The target is a DUF1642 domain-containing protein from Globicatella, possibly a single domain of it: MGLFDWFKKKTSSEKSAEESLNTNTPDANPVYKIVTPGLHLSTHKTTTTDPSIEDIQSALTMAVNAYDEYVLLEWIDDTKQKTYLYGVGFGTTYHIEYRPQNGQKGYAYVREGVPLEEAQQLYLAFKMSHQVTIDFQWQWLEVE

The starting design is an 83-residue minibinder: MTASELRRRFVEEVLEKYDLELDEIRPRIGPPGPPRVSSTKPFVVDLRYEEDGKAVTYLYYRGELKAKAVLDGDEVSIEFLDL

In silico complex, binder last:
């Protein structure tokens, strides 16, 4: 048995009891388990790797008035580090969180009231460059 | 009723109760979302799905639970906790 298998076995057998009381959260989409490098578009029910411009635009259009849907566009680099845009349609605009690479855990840049057309521009910029330009419209907030 | 309809209704009641505009509430849908925000937006509405398939929406103010709405099959309840 290799060293990797030994670590897995030891970690599993020494896993402390999770003291969190959120064990009742259902897994509708296992997006939090994605570790494959690349660009991933996720919603509540689906995940698309290497999404097209049209995939992104459709997801944002469908979710803007949904109240129960998110649009997550996530870049995972070869070291498994993640950066993302997370959008929730709320009313007729988006609440958007941007997690830059190497940012402090639990924090993100936040914008409120983002119109659909501007959200589409932000997500497309992220598709092309894996980052978003930060200006006065973003607030750095604890989100976790 | 759907989780979307429950969340919309709950949000409308929250806006009226606390005399808020929609952009004063931070929306969340878990997972992987965090349940709370300690920021300049003190109200957080967090939608979660329980293991048994119930949709539960929580209202937090500065990390303290203030209300919840439960959708269990066709049964809907909305409860504001002491404020």
């Amino acid at each position: 048995m290799g060293l990797f298998d030994w670590f897995k076995k030891k970690t599993s057998s020494e896993k402390s009891a999770e003291e969190s009381l959120n064990t009742n959260t259902p897994d509708a989409n296992p997006v939090y388990k994605i570790v494959t490098p690349g660009l991933h578009l996720s919603t509540h029910k689906t995940t698309t790797t290497d999404p097209s411009i049209e995939d992104i635009q459709s997801a944002l259009t469908m979710a803007v008035n949904a109240y129960d849907e998110y649009v997550l566009l996530e870049w995972i680099d070869d070291t498994k580090q993640k950066t993302y845009l997370y959008g929730v349609g709320f009313g007729t605009t988006y609440h958007i969180e941007y997690r830059p690479q190497n940012g402090q855990k639990g924090y993100a840049y936040v914008r409120e009231g983002v119109p659909l057309e501007e959200a589409q521009q932000l997500y497309l910029a992220f598709k092309m460059s894996h980052q978003v330009t930060i200006d006065f419209q973003w607030q750095w907030l604890e989100v976790e | 009723m759907t989780a979307s309809e429950l969340r919309r209704r709950f949000v409308e009641e929250v806006l009226e109760k606390y005399d808020l505009e929609l952009d004063e509430i931070r929306p969340r849908i878990g997972p992987p979302g965090p349940p709370r925000v300690s920021s300049t937006k003190p109200f957080v509405v967090d939608l979660r799905y329980e293991e048994d398939g119930k949709a539960v929406t929580y209202l937090y103010y500065r990390g303290e639970l203030k209300a919840k709405a439960v959708l269990d099959g066709d049964e809907v309840s909305i409860e504001f906790l002491d404020l």

The site spans a set of target strands bearing Tyr86, Val88, Phe90, His95 and Glu97, the loop from Asn65 to Tyr70, and the chain's end around Val143. The binder meets it mainly with its first helix and first strand. All structures and binding outcomes here are computed, not measured.

Binder Pro35 lies in a loop and has no steady contact with the target. Would the binder be predicted to bind better or worse after Pro35Leu?

Result: Neither; it should be similar. The pose shifts, but leucine finds no lasting partner either, and the starting design remains the running best.

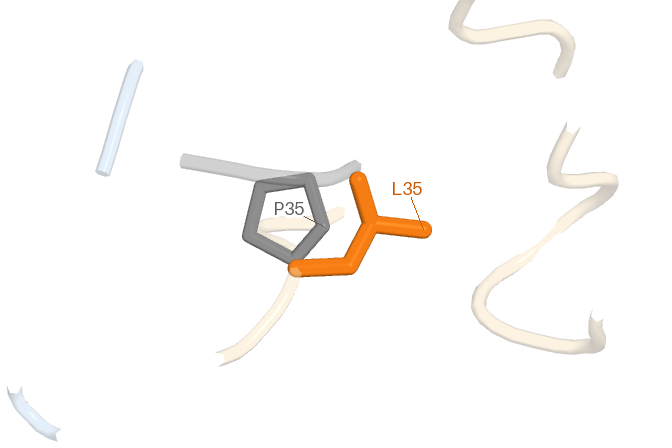
Pro35Leu, with no target residue near enough to draw; close-ups show the old side chain in gray, the new one in orange and target residues in blue. Each close-up shows one of several predicted models, with close polar atoms joined by dashes; the text goes by what most predictions agree on, which may be fewer bonds.

Arg48, on the binder's second strand, also lacks a steady partner. Relative to the running best, would Arg48His be expected to raise or lower binding?

Result: Neither; binding would likely be unchanged. Histidine makes no regular contact, and although the shifted pose gives binder Arg7 a salt bridge to target Asp68, the mutation is not kept.

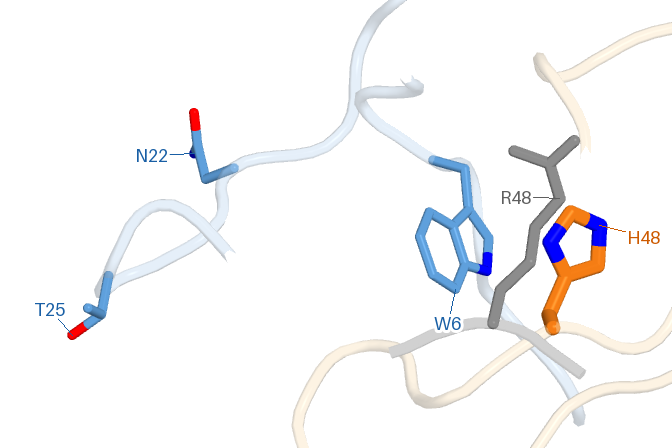
Arg48His, with target Trp6, Asn22 and Thr25.

Arg7, in the binder's first helix, rests on target Tyr67 and hydrogen-bonds to its backbone, while binder Tyr49, on the second strand, lies against target His44. Is Arg7Tyr+Tyr49Arg a predicted improvement over the running best?

Result: No, it is on par, and is set aside. The new Tyr7 still touches target Tyr67 but lacks the hydrogen bond, and Arg49 has no stable partner. The lost contacts may matter little in this design, or the two mutations may offset each other.

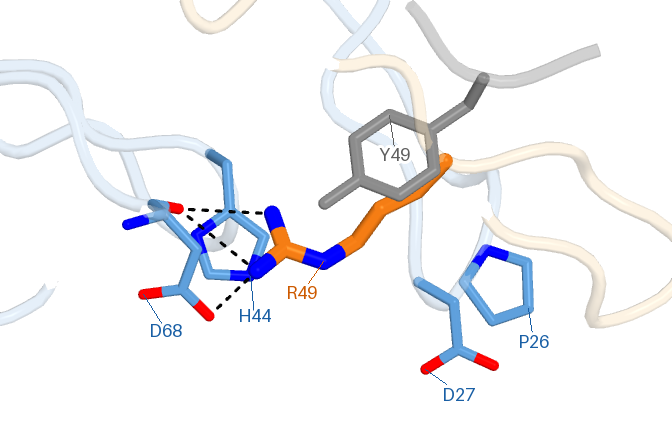
Tyr49Arg, with target Pro26, Asp27, His44 and Asp68.

Pro27, on the binder's first strand, nestles against target Val88, Phe90 and His95. Binder Val37, in a loop, only grazes target Glu142. Does Pro27Val+Val37His leave the target bound more firmly in the model?

Result: No, less firmly, and the pair is dropped. The variant cannot be placed reliably on the target. Disturbing the proline's packing is a plausible cause, but this variant cannot separate the two mutations.

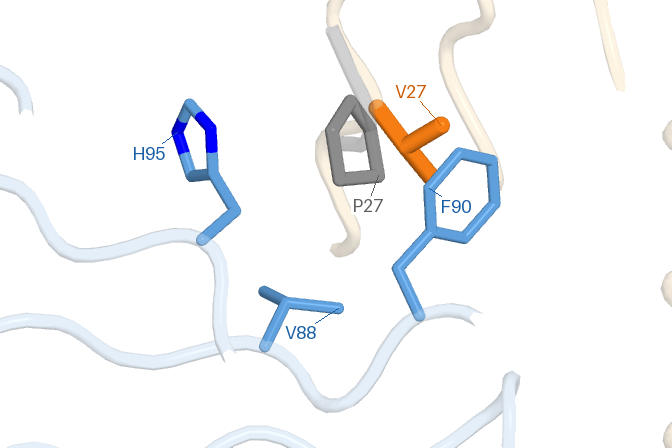
Pro27Val laid onto the earlier design's pose, with target Val88, Phe90 and His95.

Arg26, also on the binder's first strand, touches target His95 and Val143, hydrogen-bonds to the Val143 backbone and forms a salt bridge with Glu97. For predicted binding, is Arg26Pro an upgrade or a downgrade?

Result: A downgrade, with no trustworthy pose, so the starting design stands. Proline has neither arginine's reach nor its polar groups, and its constrained backbone may distort the strand.

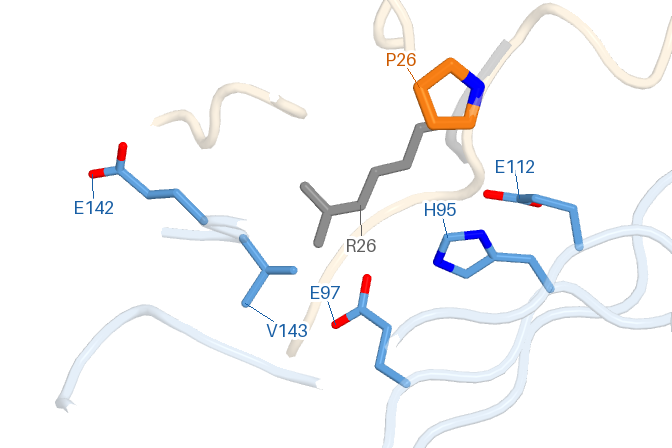
Arg26Pro laid onto the earlier design's pose, with target His95, Glu97, Glu112, Glu142 and Val143.

Binder Arg7 still holds target Tyr67 through packing and a backbone hydrogen bond. Is Arg7Gly expected to be a stronger or weaker binder than the running best?

Result: Stronger, and it becomes the running best. Glycine scarcely reaches target Tyr67, but the binder resettles. Its Ile29 now meets target Tyr67 instead of Tyr70, and its Gly30 and Tyr49 make backbone hydrogen bonds to target Tyr86 and Ala28, respectively. Binder Lys41 stops packing against target Glu112. Removing a bulky side chain may allow a better overall fit.

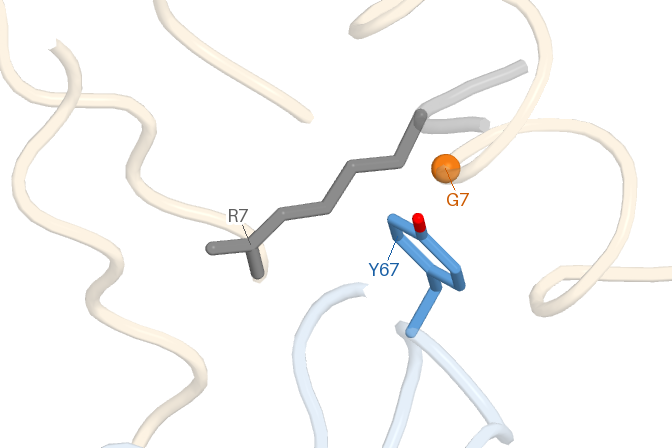
Arg7Gly, with target Tyr67.

In this pose, binder Arg26 lies against target His95 and pairs with the charge of Glu97. Would the binder be predicted to bind better or worse after Arg26Tyr?

Result: Much better, and the mutation is carried forward. Tyrosine keeps the His95 contact and replaces the salt bridge with a hydrogen bond to Glu97. Its flat ring may suit the histidine better than a flexible arginine does, while its hydroxyl still satisfies the acid. As the pose shifts, binder Arg8, Arg28 and Ile29 gain contacts with target Asn65, Tyr86 and Tyr70, respectively. Binder Ile25 leaves target Phe90, and Gly30 loses its hydrogen bond.

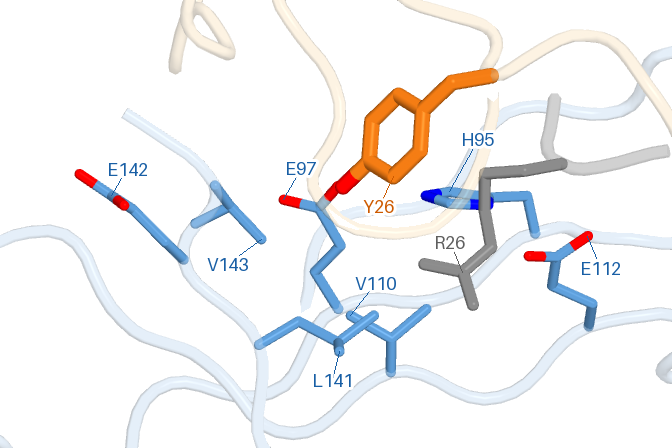
Arg26Tyr, with target residues including His95, Glu97, Glu112 and Val143.

The binder's loop residue Pro35 still has no steady partner. Would Pro35Lys be expected to raise or lower binding?

Result: Raise it, most likely, giving a new running best. Lysine hydrogen-bonds to the backbone of target Val143, as does binder Arg28, which leaves target Tyr86. Binder Ala3 gains target Asp68, while binder Val11 slips off target Phe90. Since leucine made no difference here earlier, the benefit probably comes from a long, positive hydrogen-bond donor near target Glu142 and Glu144, more than from removing proline.

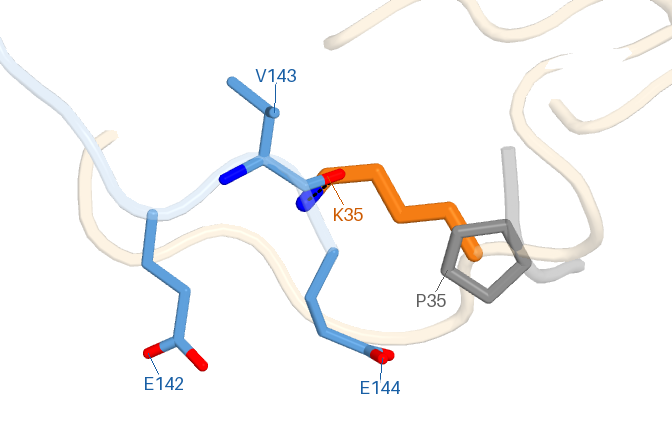
Pro35Lys, with target Glu142, Val143 and Glu144.

Arg8, in the binder's first helix, leans on target Tyr67 and hydrogen-bonds to both the side chain and backbone of Asn65. Binder Glu51, in a loop, has no regular contact. Is Arg8Asn+Glu51Leu a predicted improvement?

Result: No, it is a step backward and is discarded. Asn8 keeps only the Tyr67 contact, while Leu51 settles against target Thr25 and Ala28. Binder Ile25 replaces Val45 against target Phe90. Either mutation could be responsible, and the added hydrophobic contacts do not ensure a gain.

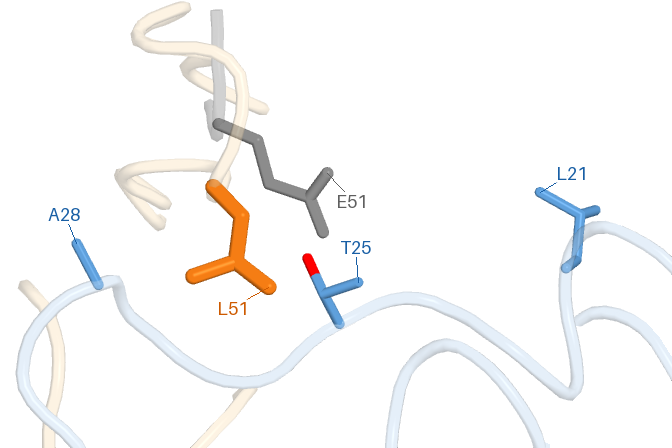
Glu51Leu, with target Leu21, Thr25 and Ala28.

Val70, on the binder's fourth strand, has no lasting hold on the target. Does Val70Ile leave the target bound more firmly in the model?

Result: No, just as firmly, so valine stays. The slightly larger isoleucine gains no steady contact.

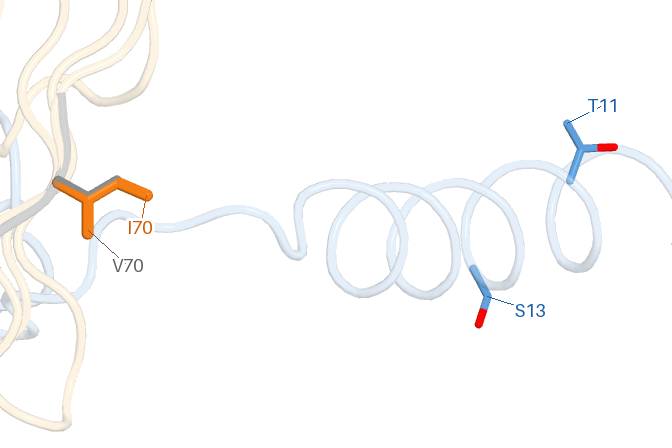
Val70Ile, with target Thr11 and Ser13.

Glu75, on the binder's fifth strand, likewise has no steady partner. For predicted binding, is Glu75Lys an upgrade or a downgrade?

Result: Neither; it is a sideways move and is not kept. Binder Val11 regains target Phe90, but the lysine is probably too far from the target for the charge reversal to matter.

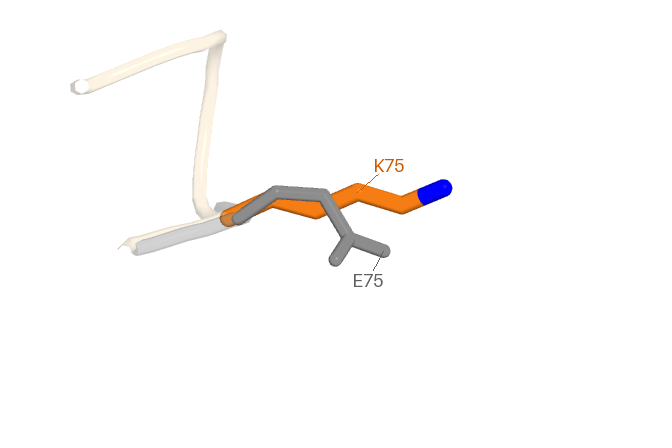
Glu75Lys, with the old binder laid onto the new pose and no target residue near enough to draw.

Binder Pro27 continues to sit against target Val88, Phe90 and His95. Is Pro27Val, on its own, expected to make a stronger or weaker binder?

Result: Far weaker, with no dependable pose, so proline stays. Here the mutation is isolated, which suggests it could also account for the earlier setback with Val37His. Valine is hydrophobic and similar in size, so proline's ring shape and backbone constraint are probably what this patch needs.

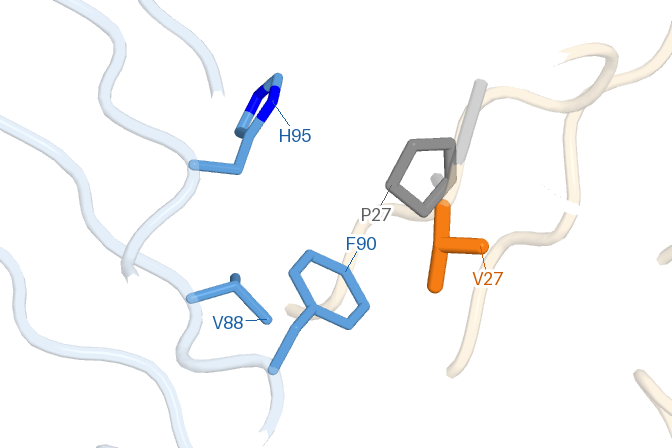
Pro27Val, with target Val88, Phe90 and His95.

Binder Arg8 retains its hydrogen bonds to target Asn65 and its contact with Tyr67. Would the binder be predicted to bind better or worse after Arg8Gln?

Result: Neither; it should be similar, and arginine is retained. Glutamine touches Tyr67 but loses the Asn65 bonds. Those bonds therefore seem dispensable, and their loss alone is unlikely to explain the result for Arg8Asn+Glu51Leu.

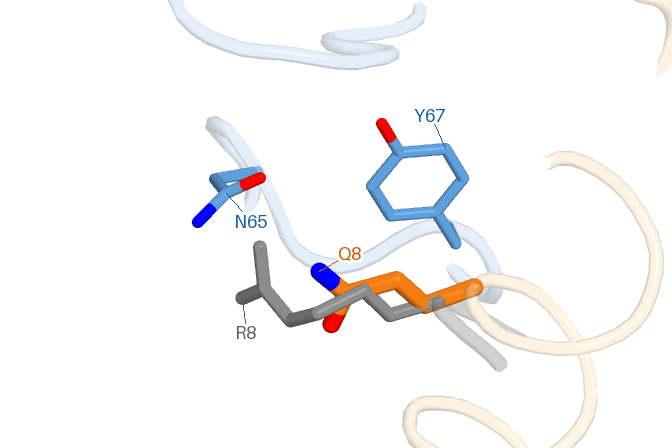
Arg8Gln, with target Asn65 and Tyr67.

Phe80, on the binder's fifth strand, makes no steady contact with the target. Would Phe80Leu be expected to raise or lower binding?

Result: Neither; binding would likely be unchanged, and the running best stands. Leucine also stays clear of the interface.

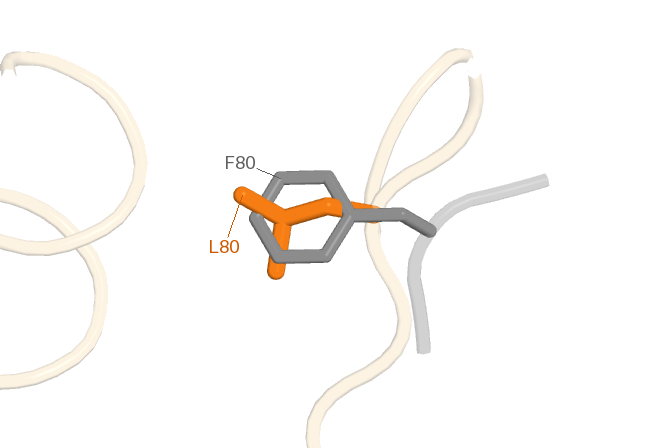
Phe80Leu, with the old binder laid onto the new pose and no target residue near enough to draw.

Pro32, in the loop after the binder's first strand, touches target Tyr86. Binder Ala55, on the third strand, has no regular partner. Is Pro32Phe+Ala55Val a predicted improvement?

Result: Yes, and both mutations enter the running best. Phe32 spans target Tyr84 and Tyr86, while Val55 makes no steady contact. Binder Val11 and Ile25 return to target Phe90 as Val45 leaves it, and binder Gly30 regains its bond to target Tyr86. Binder Ser4 stops packing against target Asp68. Broader aromatic packing is a plausible explanation, though neither mutation is tested alone.

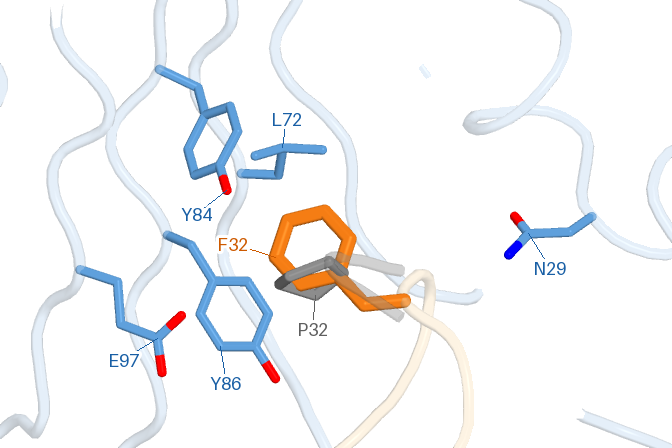
Pro32Phe, with target Asn29, Leu72, Tyr84, Tyr86 and Glu97.

Binder Tyr49 now lies against target His44 and Asp68, hydrogen-bonding to both side chains and to the Asp68 backbone. Does Tyr49Glu leave the target bound more firmly in the model?

Result: No, less firmly, so tyrosine stays. Glutamate only brushes His44. Binder Gly30 loses its bond to target Tyr86, although binder Val45 regains target Phe90. The mutation removes a ring and a hydrogen-bond donor, and its negative charge may be repelled by Asp68. Arginine was tolerated here in an earlier pair, but it is positive, and Tyr49 then touched only His44.

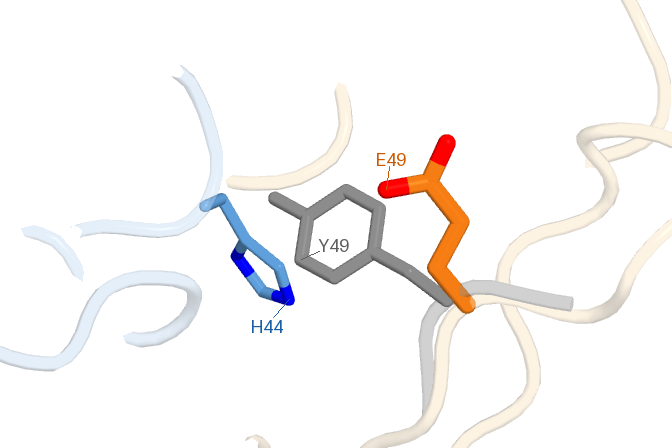
Tyr49Glu, with the old binder laid onto the new pose and target His44 drawn.

Binder Arg8 now hydrogen-bonds to the backbone of target Asn65 and rests on Tyr67. For predicted binding, is Arg8Lys an upgrade or a downgrade?

Result: Neither; it is a sideways move and is not adopted. Lysine keeps the Tyr67 contact without the Asn65 bond, and binder Tyr49 loses its hydrogen bond to target His44. As with glutamine, a long side chain against Tyr67 appears sufficient.

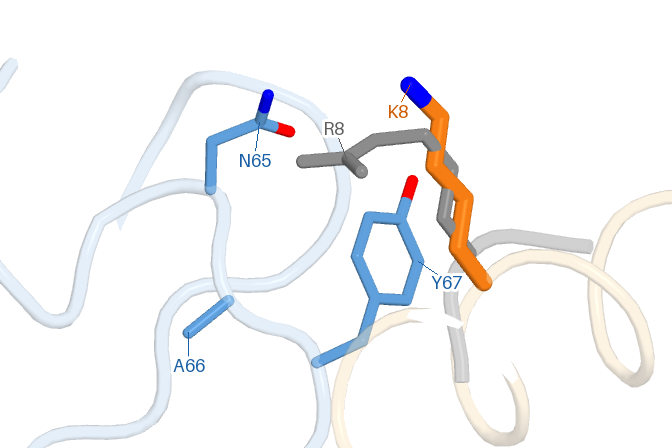
Arg8Lys, with target Asn65, Ala66 and Tyr67.

The overall best design carries Arg7Gly+Arg26Tyr+Pro32Phe+Pro35Lys+Ala55Val. It has a confidently modelled interface and is predicted to bind far better than the starting design.

Its sequence is: MTASELGRRFVEEVLEKYDLELDEIYPRIGPFGPKRVSSTKPFVVDLRYEEDGKVVTYLYYRGELKAKAVLDGDEVSIEFLDL

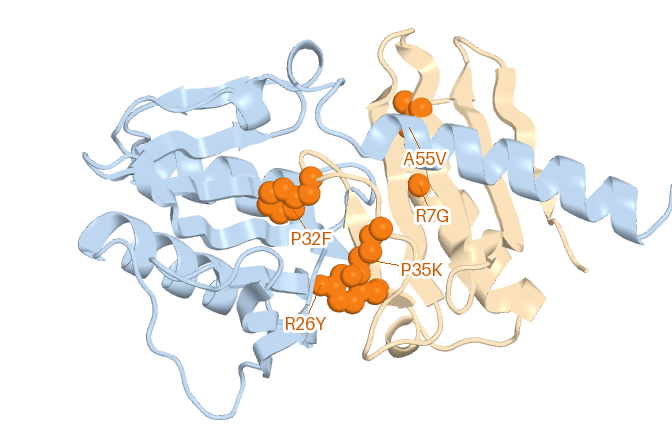
The final complex, with the target in pale blue, the binder in pale orange and the side chains that differ from the start as orange spheres.

The predictions favor an interface centered on the binder's first strand. Pro27 fits against target Val88, Phe90 and His95, and Tyr26 offers a ring to target His95 and a hydroxyl to Glu97. Binder Val11, Leu22 and Ile25 add hydrophobic cover for target Phe90, while binder Ile29 and Gly30 make backbone hydrogen bonds to target Tyr86, though these supporting residues are not varied.

Around that center, the predictions favor glycine over arginine at binder position 7, a long, positive donor at 35 to reach the target's Val143 backbone, and tyrosine at 49 against target His44 and Asp68. An aromatic ring at 32, beside target Tyr84 and Tyr86, looks favorable, with the caveat that it arrives together with Ala55Val. Binder position 8 accepts arginine, glutamine or lysine against target Tyr67.

The predictions argue against valine at binder position 27, proline at 26, glutamate at 49 and the pair Arg8Asn+Glu51Leu. The substitutions at 48, 70, 75 and 80, which form no steady contact with the target, bring no predicted gain.